# Mutating a minibinder against the chi subunit of DNA polymerase III

The target is the DNA polymerase III chi subunit from Fluviicoccus, possibly a single domain of it.

Target sequence: MTVSRASFYLLKQDSPERLMQTACRLAARAVAEGKTLFIQTRDEAQAAALDEWLWSFPAESFLPHQRIGVDDVLSAPVRFGPKSAAPFGDICLNVSSRPVEHPERYQRVLELFAPDDASRQAARQRWQNYKQLGFSLDHNEV

Starting minibinder: GEEEGEEEEEEEVEEEARRTGLSRAEVRRRNARKRLRGLASAFERHSKRAAGDPAMQRVLYDEAAEYLERILAYALAQ

Folding the sequences together gives this model.
Amino acid sequence: MTVSRASFYLLKQDSPERLMQTACRLAARAVAEGKTLFIQTRDEAQAAALDEWLWSFPAESFLPHQRIGVDDVLSAPVRFGPKSAAPFGDICLNVSSRPVEHPERYQRVLELFAPDDASRQAARQRWQNYKQLGFSLDHNEV
Amino acid sequence: GEEEGEEEEEEEVEEEARRTGLSRAEVRRRNARKRLRGLASAFERHSKRAAGDPAMQRVLYDEAAEYLERILAYALAQ
């Protein structure tokens, strides 16, 4: 019986660039492993910013990606936006600081959070929720 | 935002040019060739996975075309 996993990634620097770069590196890893990925953004503005980063970072990568709400059929391995849509994918990468809806649907959830006090407290609340749901948990610094 | 990403990329090119003794244009061309090789390799991998999936094939070709345009624009930037 497979237990869902949640991995938390503390950004060492509070910068939008570090957040986007980290998200792109994790997306590249997931795609290289043959997984599909939903990236939950805060809002449409963050989704637009992420779109631009996915075209150019990592520099040598090709990460087919589709923004939810723009395309009719979601077939790309990377899909992103503030709101999820079917097909949900293998992995959810959360850059929104909001809870992931129905996190049990994913094999794994990757939680990025910034080092400021408010973001740390919001991440702690999400950590406790995953613990109550019986997820396997780990944390990293990036 | 998007303008800031381009400025950071230009600074990286300038720093690499300084370290290597190459012109900025030569650094960009070297980096563009690396990006083109990465695109070709990944595209082939995704194409194999998309066999029998016309929607994914359309996405792959549309995405590859856009990536190529961006790589060429980067290579020709001043």
């Amino acid at each position: 019986m497979t237990v869902s996993r949640a991995s938390f990634y503390l950004l060492k620097q509070d910068s939008p660039e570090r957040l986007m770069q980290t998200a792109c590196r994790l997306a590249a890893r997931a795609v290289a492993e043959g997984k599909t990925l939903f990236i939950q953004t805060r809002d449409e503005a963050q989704a637009a910013a992420l779109d631009e980063w996915l075209w150019s970072f990592p520099a040598e990568s090709f990460l087919p990606h589709q923004r939810i709400g723009v395309d009719d059929v979601l077939s790309a391995p990377v899909r992103f936006g503030p709101k999820s849509a079917a097909p949900f994918g293998d992995i959810c990468l959360n850059v929104s600081s909001r809870p992931v809806e129905h996190p049990e649907r994913y094999q794994r959830v990757l939680e990025l959070f910034a080092p400021d006090d408010a973001s740390r407290q919001a991440a702690r609340q999400r950590w406790q929720n995953y613990k109550q749901l019986g997820f396997s948990l780990d944390h990293n610094e990036v | 935002g998007e303008e800031e990403g381009e400025e950071e990329e230009e600074e990286e090119v300038e720093e690499e040019a300084r370290r290597t003794g190459l012109s900025r244009a030569e650094v960009r061309r070297r980096n563009a060739r690396k990006r083109l090789r990465g695109l070709a390799s990944a595209f082939e991998r995704h194409s194999k996975r998309a066999a029998g999936d016309p929607a994914m094939q359309r996405v792959l070709y549309d995405e590859a075309a856009e990536y190529l345009e961006r790589i060429l624009a980067y290579a020709l930037a001043q």

All structures and outcomes here are computational predictions, and none comes from an assay.

## Helices 2 and 3 around target F62

Step 1 applies A42Y/L60S to the starting design, the first incumbent. Binder A42, in helix 2, rests against target F62, while L60, in helix 3, touches target F62 and P64. Predicted affinity is far lower, and the variant has no reliable placement on the target. Tyrosine may crowd the aromatic ring, or serine may leave it poorly covered; the pair cannot separate these causes.

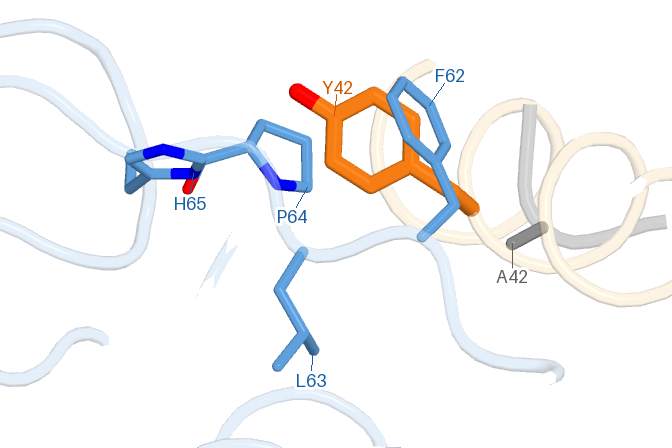
A42Y, overlaid on the incumbent's pose near target F62, L63, P64 and H65, with the old side chain gray, the new one orange and target residues blue. In every panel, a dashed line is a polar contact in that particular model; the discussion ignores those that don't recur across predictions.

Step 2 changes helix 3 with M56R/E63S/A64S. M56 contacts target S75, A76 and P77. E63 lies against target W55, F62 and P64 and hydrogen-bonds to H65, while binder A64 meets target F62. The set is predicted to be strongly deleterious. No dependable complex emerges, perhaps because two nonpolar contacts turn polar at once, though no single mutation can be blamed.

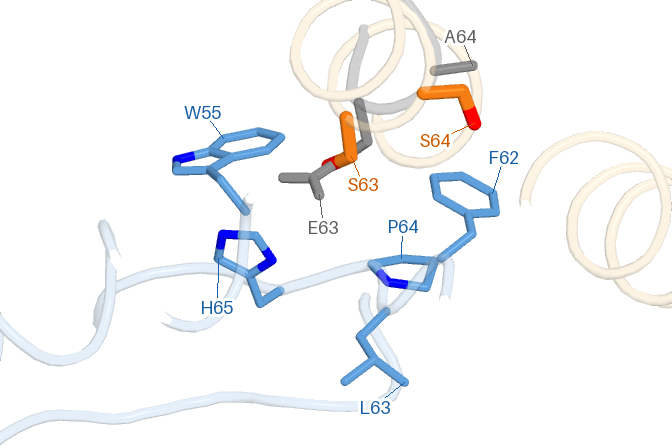
E63S and A64S, overlaid on the incumbent's pose beside target W55, F62, L63, P64 and H65.

Step 3 is R35Y/M56H/E66I. R35, in helix 2, touches target A59, M56 covers target S75 to P77, and binder E66 leans on target W55. This variant scores far below the incumbent, and its position is uncertain. Rings and a branched side chain may fit these sites less easily than the flexible originals.

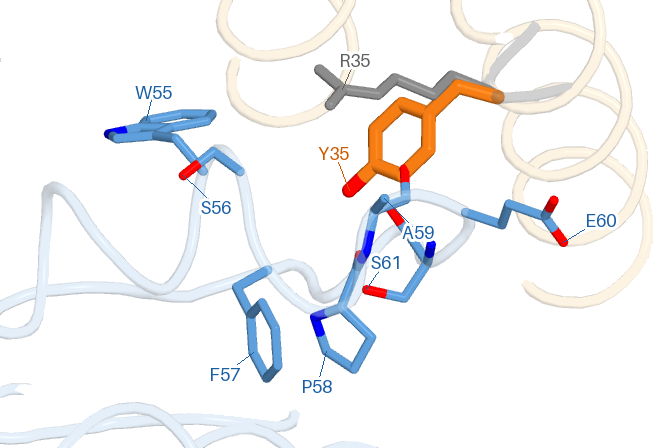
R35Y, overlaid on the incumbent's pose next to target W55 through S61.

Step 4, L39V/H46Y, alters two helix 2 residues that touch target F62, with H46 also reaching target P64. The pair is expected to reduce affinity, so the starting design remains the incumbent. The model cannot place this variant with confidence. Valine may be too short to reach the ring, or tyrosine too large for its site.

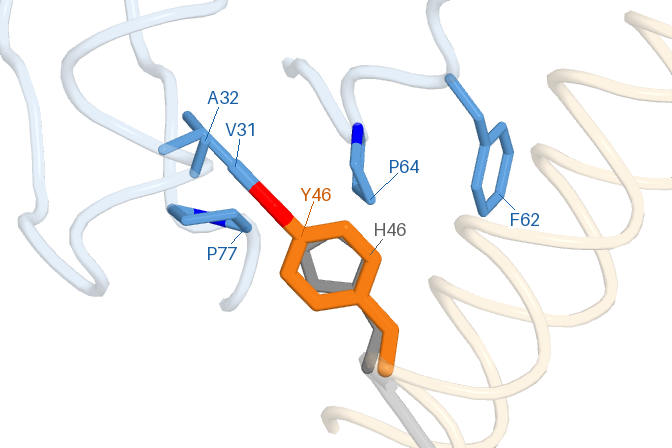
H46Y with target V31, A32, F62, P64 and P77.

## Helix 1 and the aromatic residues of the target

Step 5 makes G5V in helix 1, where the glycine has no consistent contact with the target. The mutation is predicted to be beneficial, and the variant becomes the incumbent. V5 now nestles against target E52, W53 and F57. Elsewhere, binder E8 gains contact with target F57, and binder V59 with target Q66. The likely explanation is that valine supplies a nonpolar surface for an aromatic patch that glycine left uncovered.

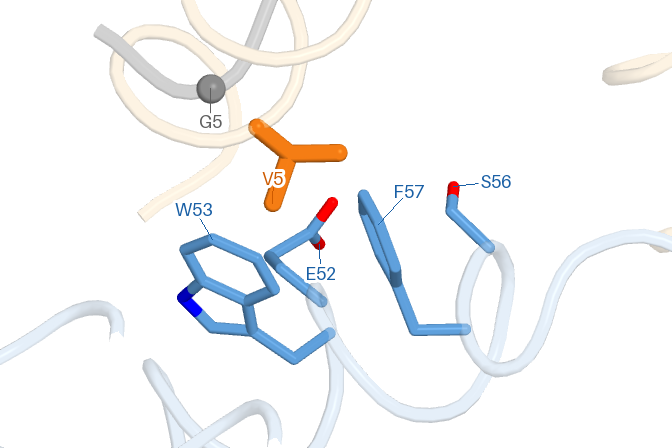
G5V beside target E52, W53, S56 and F57.

Step 6, F43S, replaces a helix 2 phenylalanine that lies against target F62. The variant scores far below the incumbent and cannot be docked with confidence. Because the mutation stands alone, the loss belongs to position 43. A small hydroxyl side chain probably cannot replace the large nonpolar surface around the target's ring, and may also weaken the binder's own core.

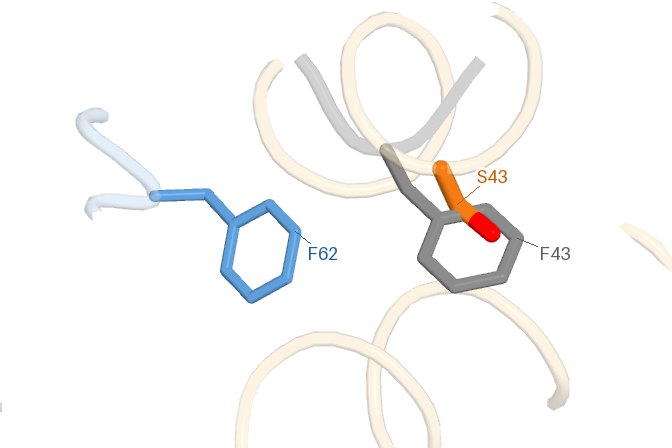
F43S, overlaid on the incumbent's pose with target F62.

Step 7 combines E8V/A55D. E8 hydrogen-bonds to target Q21 and touches W53 and F57, whereas binder A55, in helix 3, only grazes target V73 and S75. Predicted affinity is higher, and both mutations are carried forward. V8 gives up the hydrogen bond but contacts target E17, W53 and F57, and D55 settles against target V73. Valine plausibly suits the aromatic patch better than a carboxylate does, although D55 may share the credit.

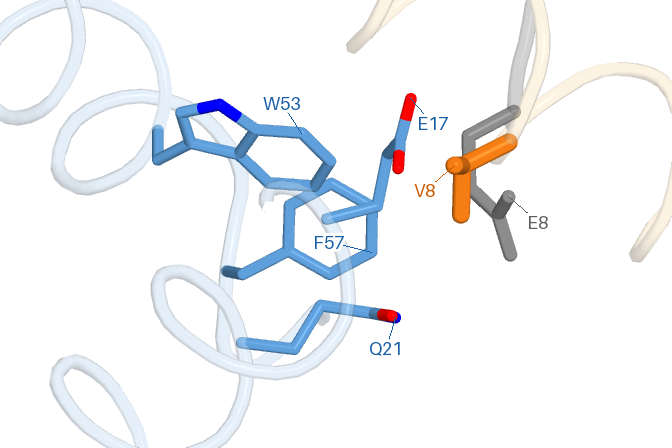
E8V among target E17, Q21, W53 and F57.

## Charged side chains on helices 1 and 3

Step 8 tests E63Q/R70L in helix 3. E63 sits against target W55, F62 and P64 and hydrogen-bonds to H65. Binder R70 forms a salt bridge with target E52 and touches W55. The pair is expected to reduce affinity sharply, and no trustworthy pose results. Leucine cannot form the salt bridge, which is a plausible cause, but the effect of the glutamine is not isolated.

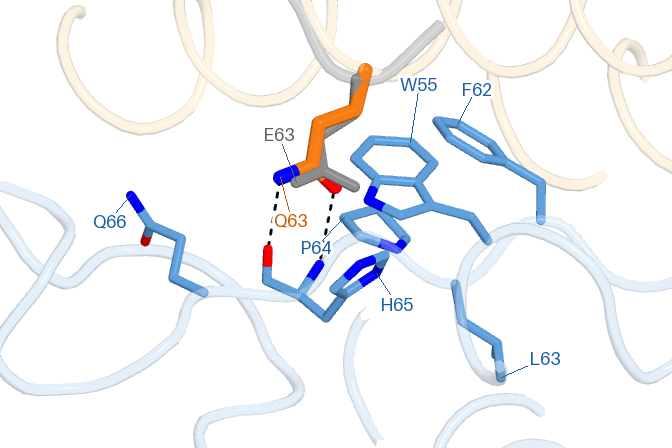
E63Q with target W55 and F62 through Q66.

Step 9 is E4Q/E12Q/L39G. In helix 1, E4 lies near the like charge of target E17, and E12 brushes target Q21 and F57. L39 contacts target F62. Predicted affinity falls steeply, with the binder's placement left unresolved. Any relief of repulsion may be outweighed by glycine, which removes the side chain facing target F62 and tends to destabilize helices.

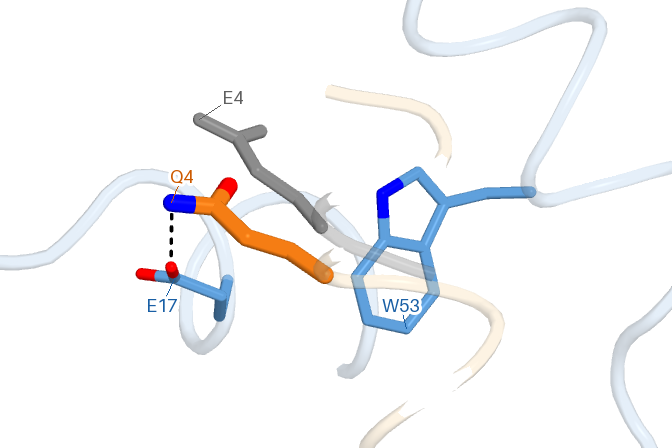
E4Q near target E17 and W53.

Step 10, E4Y/E63Y, puts tyrosines in place of the glutamate near target E17 and the glutamate among target W55, F62, P64 and H65. The result is predicted to be strongly deleterious, and the incumbent stands. There is no reliable complex to inspect. A bulky ring may not fit the enclosed site at position 63, though Y4 could also contribute.

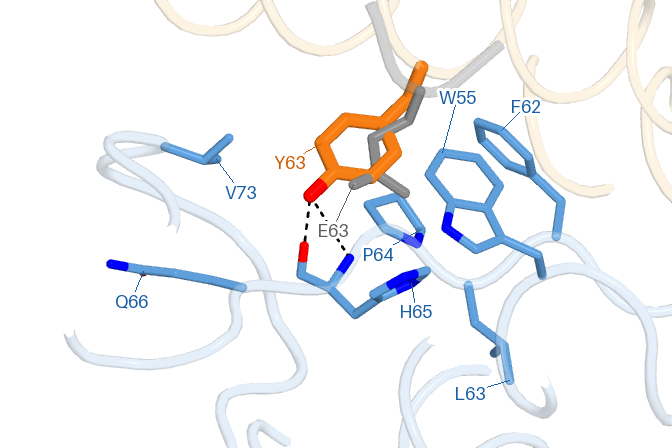
E63Y with target W55, F62 through Q66, and V73.

## Position 67 and the target loop

Step 11 introduces E2A/Y67R. E2, in helix 1, touches target E52, a like charge. Y67, in helix 3, hydrogen-bonds to the backbone of target L54 and L63 and contacts W55, F62 and H65. The variant scores above the incumbent and replaces it.

A2 keeps the contact with target E52 without the repulsion, and binder E4 no longer sits close to target E17. R67 hydrogen-bonds to the backbone of target W55 and A59 while lying against W55, S56 and F62. Arginine offers several donors for backbone carbonyls, so both the new bonds and the charge relief may help.

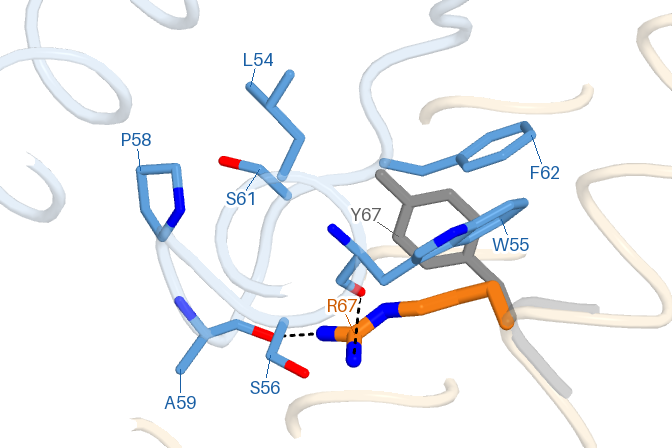
Y67R among target L54, W55, S56, P58, A59, S61 and F62.

Step 12 makes R67F, exchanging the arginine that bonds to the backbone of target W55 and A59. Predicted affinity is lower, so arginine stays. F67 still contacts target W55 and F62, along with S61, but makes no hydrogen bonds. This suggests that nonpolar contact alone is not enough here, and that the site favors a donor.

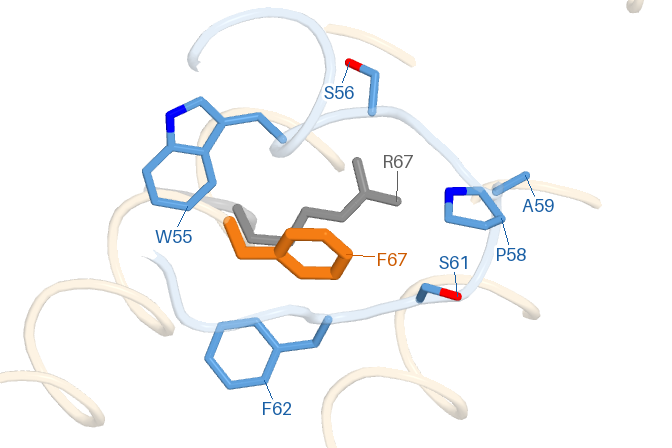
R67F with target W55, S56, P58, A59, S61 and F62.

Step 13 pairs that mutation with another, as H46L/R67F. H46 touches target F62 and P64, and R67 again starts with its backbone hydrogen bonds. This variant scores far below the incumbent and lacks a credible pose. The drop exceeds that of R67F alone, so H46L appears to add a cost in this background, for reasons the contacts do not reveal.

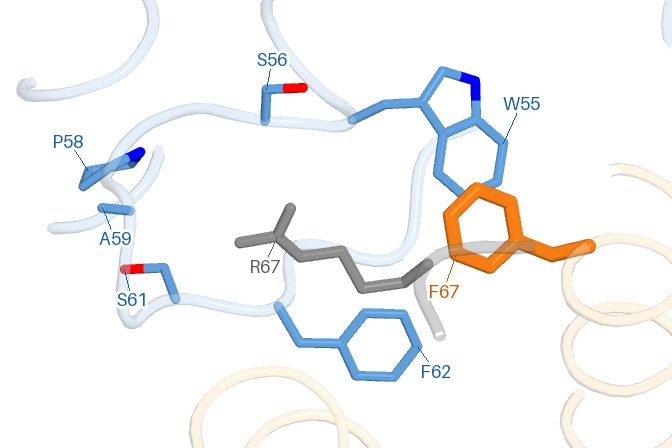
R67F, overlaid on the incumbent's pose near target W55, S56, P58, A59, S61 and F62.

## Position 46 and the surrounding helices

Step 14 spans all three helices with E9L/H46L/E63S. E9 touches target F57, and H46 touches target F62 and P64. Binder E63 contacts target W55, F62 and P64 and bonds to the H65 backbone. The combination is expected to enhance affinity, and it becomes the incumbent.

L9, L46 and S63 keep their predecessors' packing partners, although the bond to target H65 disappears. Binder R49 gains contact with target G34 and a hydrogen bond to the K35 backbone. Binder V59 reaches target A76, while M56 pulls away from target P64, S75 and A76. The leucines probably suit their nonpolar neighbors, but none of the three mutations is isolated. H46L and E63S each appeared earlier in a deleterious set, which shows why a combination's outcome cannot be assigned to every member.

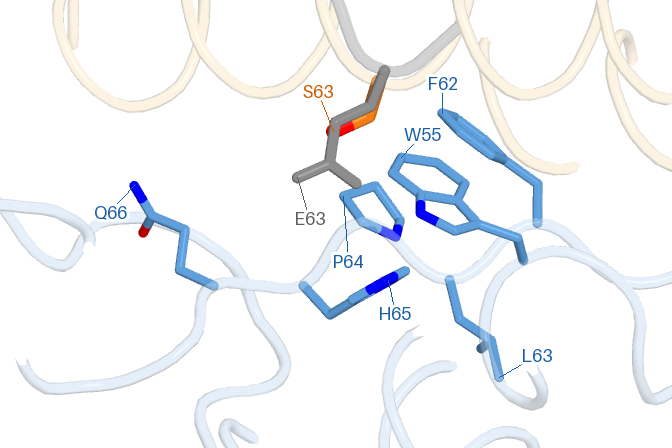
E63S with target W55 and F62 through Q66.

Step 15, L46T, changes the leucine now lying against target F62 and P64. It is predicted to be deleterious and is not kept. T46 has no lasting contact with the target. Binder R49 loses its bond to target K35 and binder R67 leaves target F62, though R67 gains target S56 and binder L60 gains target P64. Threonine seems too short and polar to fill the site.

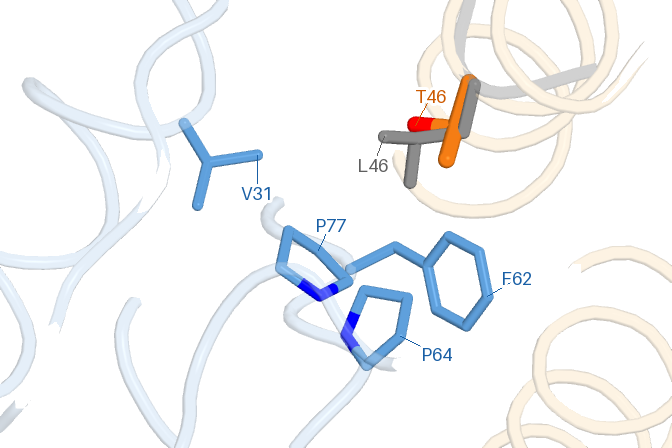
L46T near target V31, F62, P64 and P77.

Step 16 is V5L/E12F/R70Y. V5 contacts target E52 and W53, E12 lightly touches target Q21 and F57, and R70 pairs with target E52 beside W55. Predicted affinity is much lower, and the binding mode is uncertain. As in step 8, the salt bridge is removed, although the larger side chains on helix 1 could also cause crowding.

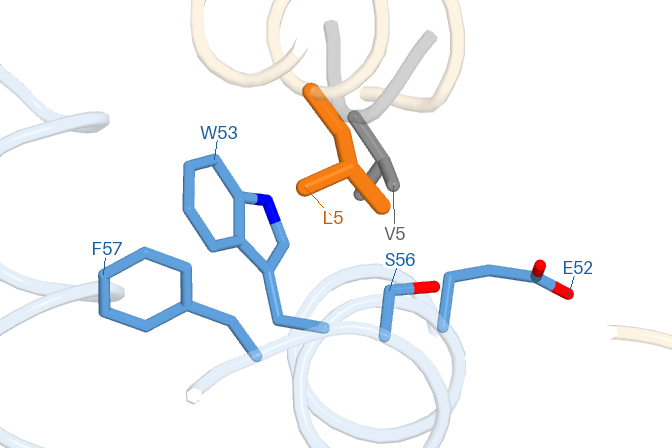
V5L beside target E52, W53, S56 and F57.

Step 17 makes the conservative pair L46I/R67K. L46 touches target F62 and P64, while R67 now bonds to the backbone of target W55, A59 and S61. The pair is predicted to be neutral, and the incumbent is retained. I46 keeps only target P64. K67 preserves the bonds to target W55 and S61 and the contacts with W55 and F62. Binder R35 gains a bond to the target S56 backbone as binder R49 loses its bond to target K35. A nonpolar residue at 46 and a cationic donor at 67 apparently preserve most of what matters.

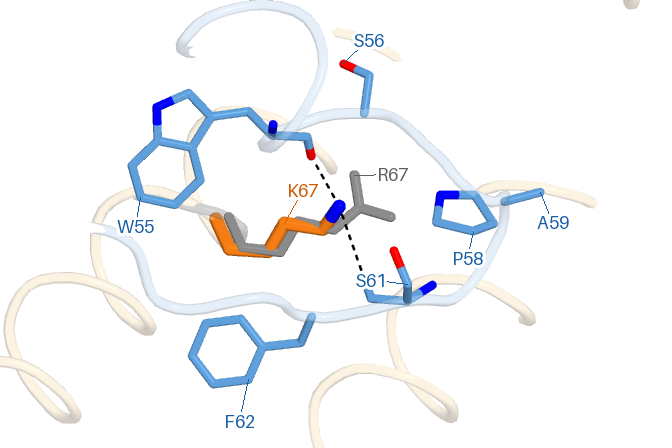
R67K with target W55, S56, P58, A59, S61 and F62.

## Position 39 and the edges of the interface

Step 18, L39F, enlarges a helix 2 side chain that contacts target F62. Predicted affinity is essentially unchanged, so leucine stays. F39 meets the same target ring. The site seems to accept either large hydrophobic residue, with no evident reward for aromaticity.

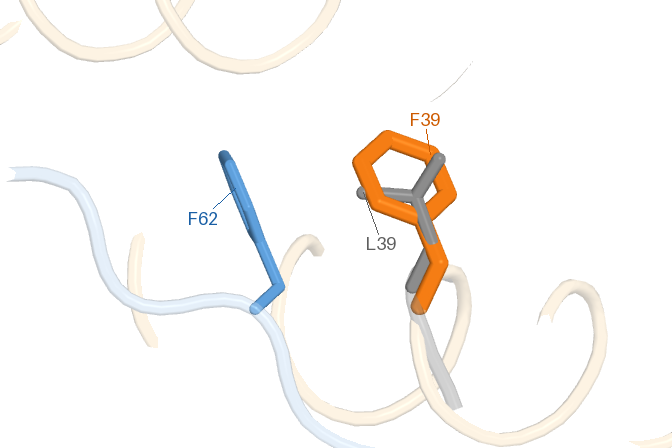
L39F next to target F62.

Step 19 applies G1N/L39F/M56L. The terminal G1 skims target A49, E52 and W53, L39 touches target F62, and M56 is now only marginally in contact with target S75 and P77. The variant scores about level with the incumbent and is not adopted. N1 contacts target A49, F39 keeps target F62, and L56 meets target S75. Binder L60 shifts from target F62 to P64, binder A64 leaves target F62, and binder R49 loses its bond to target K35. Binder E4 again approaches target E17. Small gains at the edges may be offset by these changes.

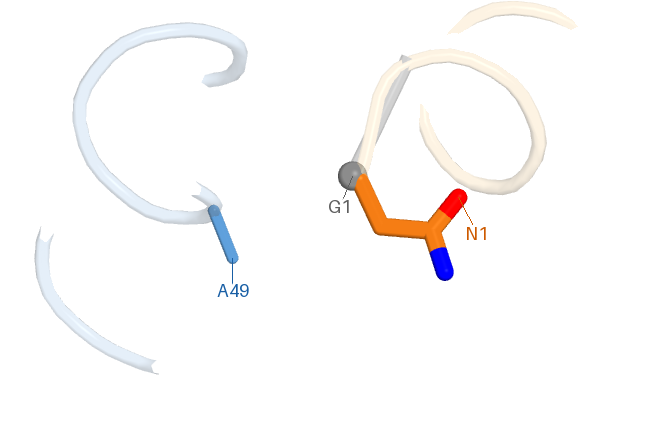
G1N beside target A49.

## What the target favors

The best design is the incumbent from step 14, which carries E2A/G5V/E8V/E9L/H46L/A55D/E63S/Y67R. It scores far above the starting design, and its interface is predicted with confidence.

Final sequence: GAEEVEEVLEEEVEEEARRTGLSRAEVRRRNARKRLRGLASAFERLSKRAAGDPDMQRVLYDSAAERLERILAYALAQ

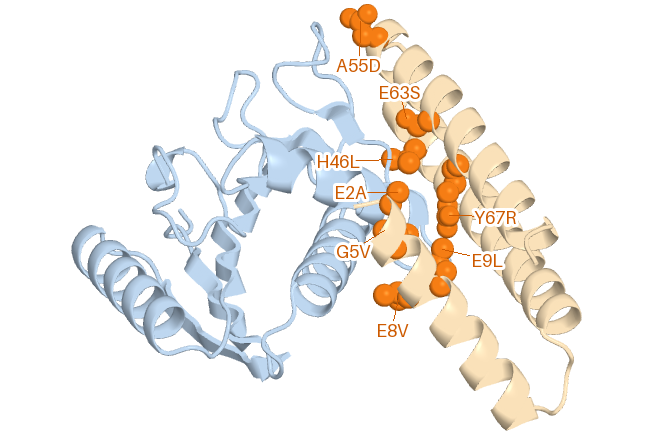
The whole final complex, with the target pale blue, the binder pale orange and the side chains that differ from the start as orange spheres.

The predictions favor a largely nonpolar enclosure for target F62, built from binder positions 39, 42, 43, 46, 60 and 64. Phenylalanine at 43 has the clearest support. Leucine or phenylalanine serves at 39, and leucine, or probably isoleucine, at 46. A42, L60 and A64 are sensible to retain, although they were changed only in combinations. Serine suffices at neighboring position 63 alongside L9 and L46.

On helix 1, the predictions favor aliphatic side chains at 5, 8 and 9 against target W53 and F57, with valine at 5 the one gain shown in isolation. An uncharged residue at 2 avoids repulsion from target E52.

Among polar contacts, they favor arginine, or probably lysine, at 67 to donate hydrogen bonds to the target backbone around W55 to S61. They also support keeping R70 opposite target E52, since both sets that replace it score far lower.

The choices to avoid are small polar residues at 43 and 46 and phenylalanine at 67. Combinations that shrink position 39 or put tyrosine at 42, 46 or 63 are also predicted to lower affinity, though the responsible mutation in each is less certain.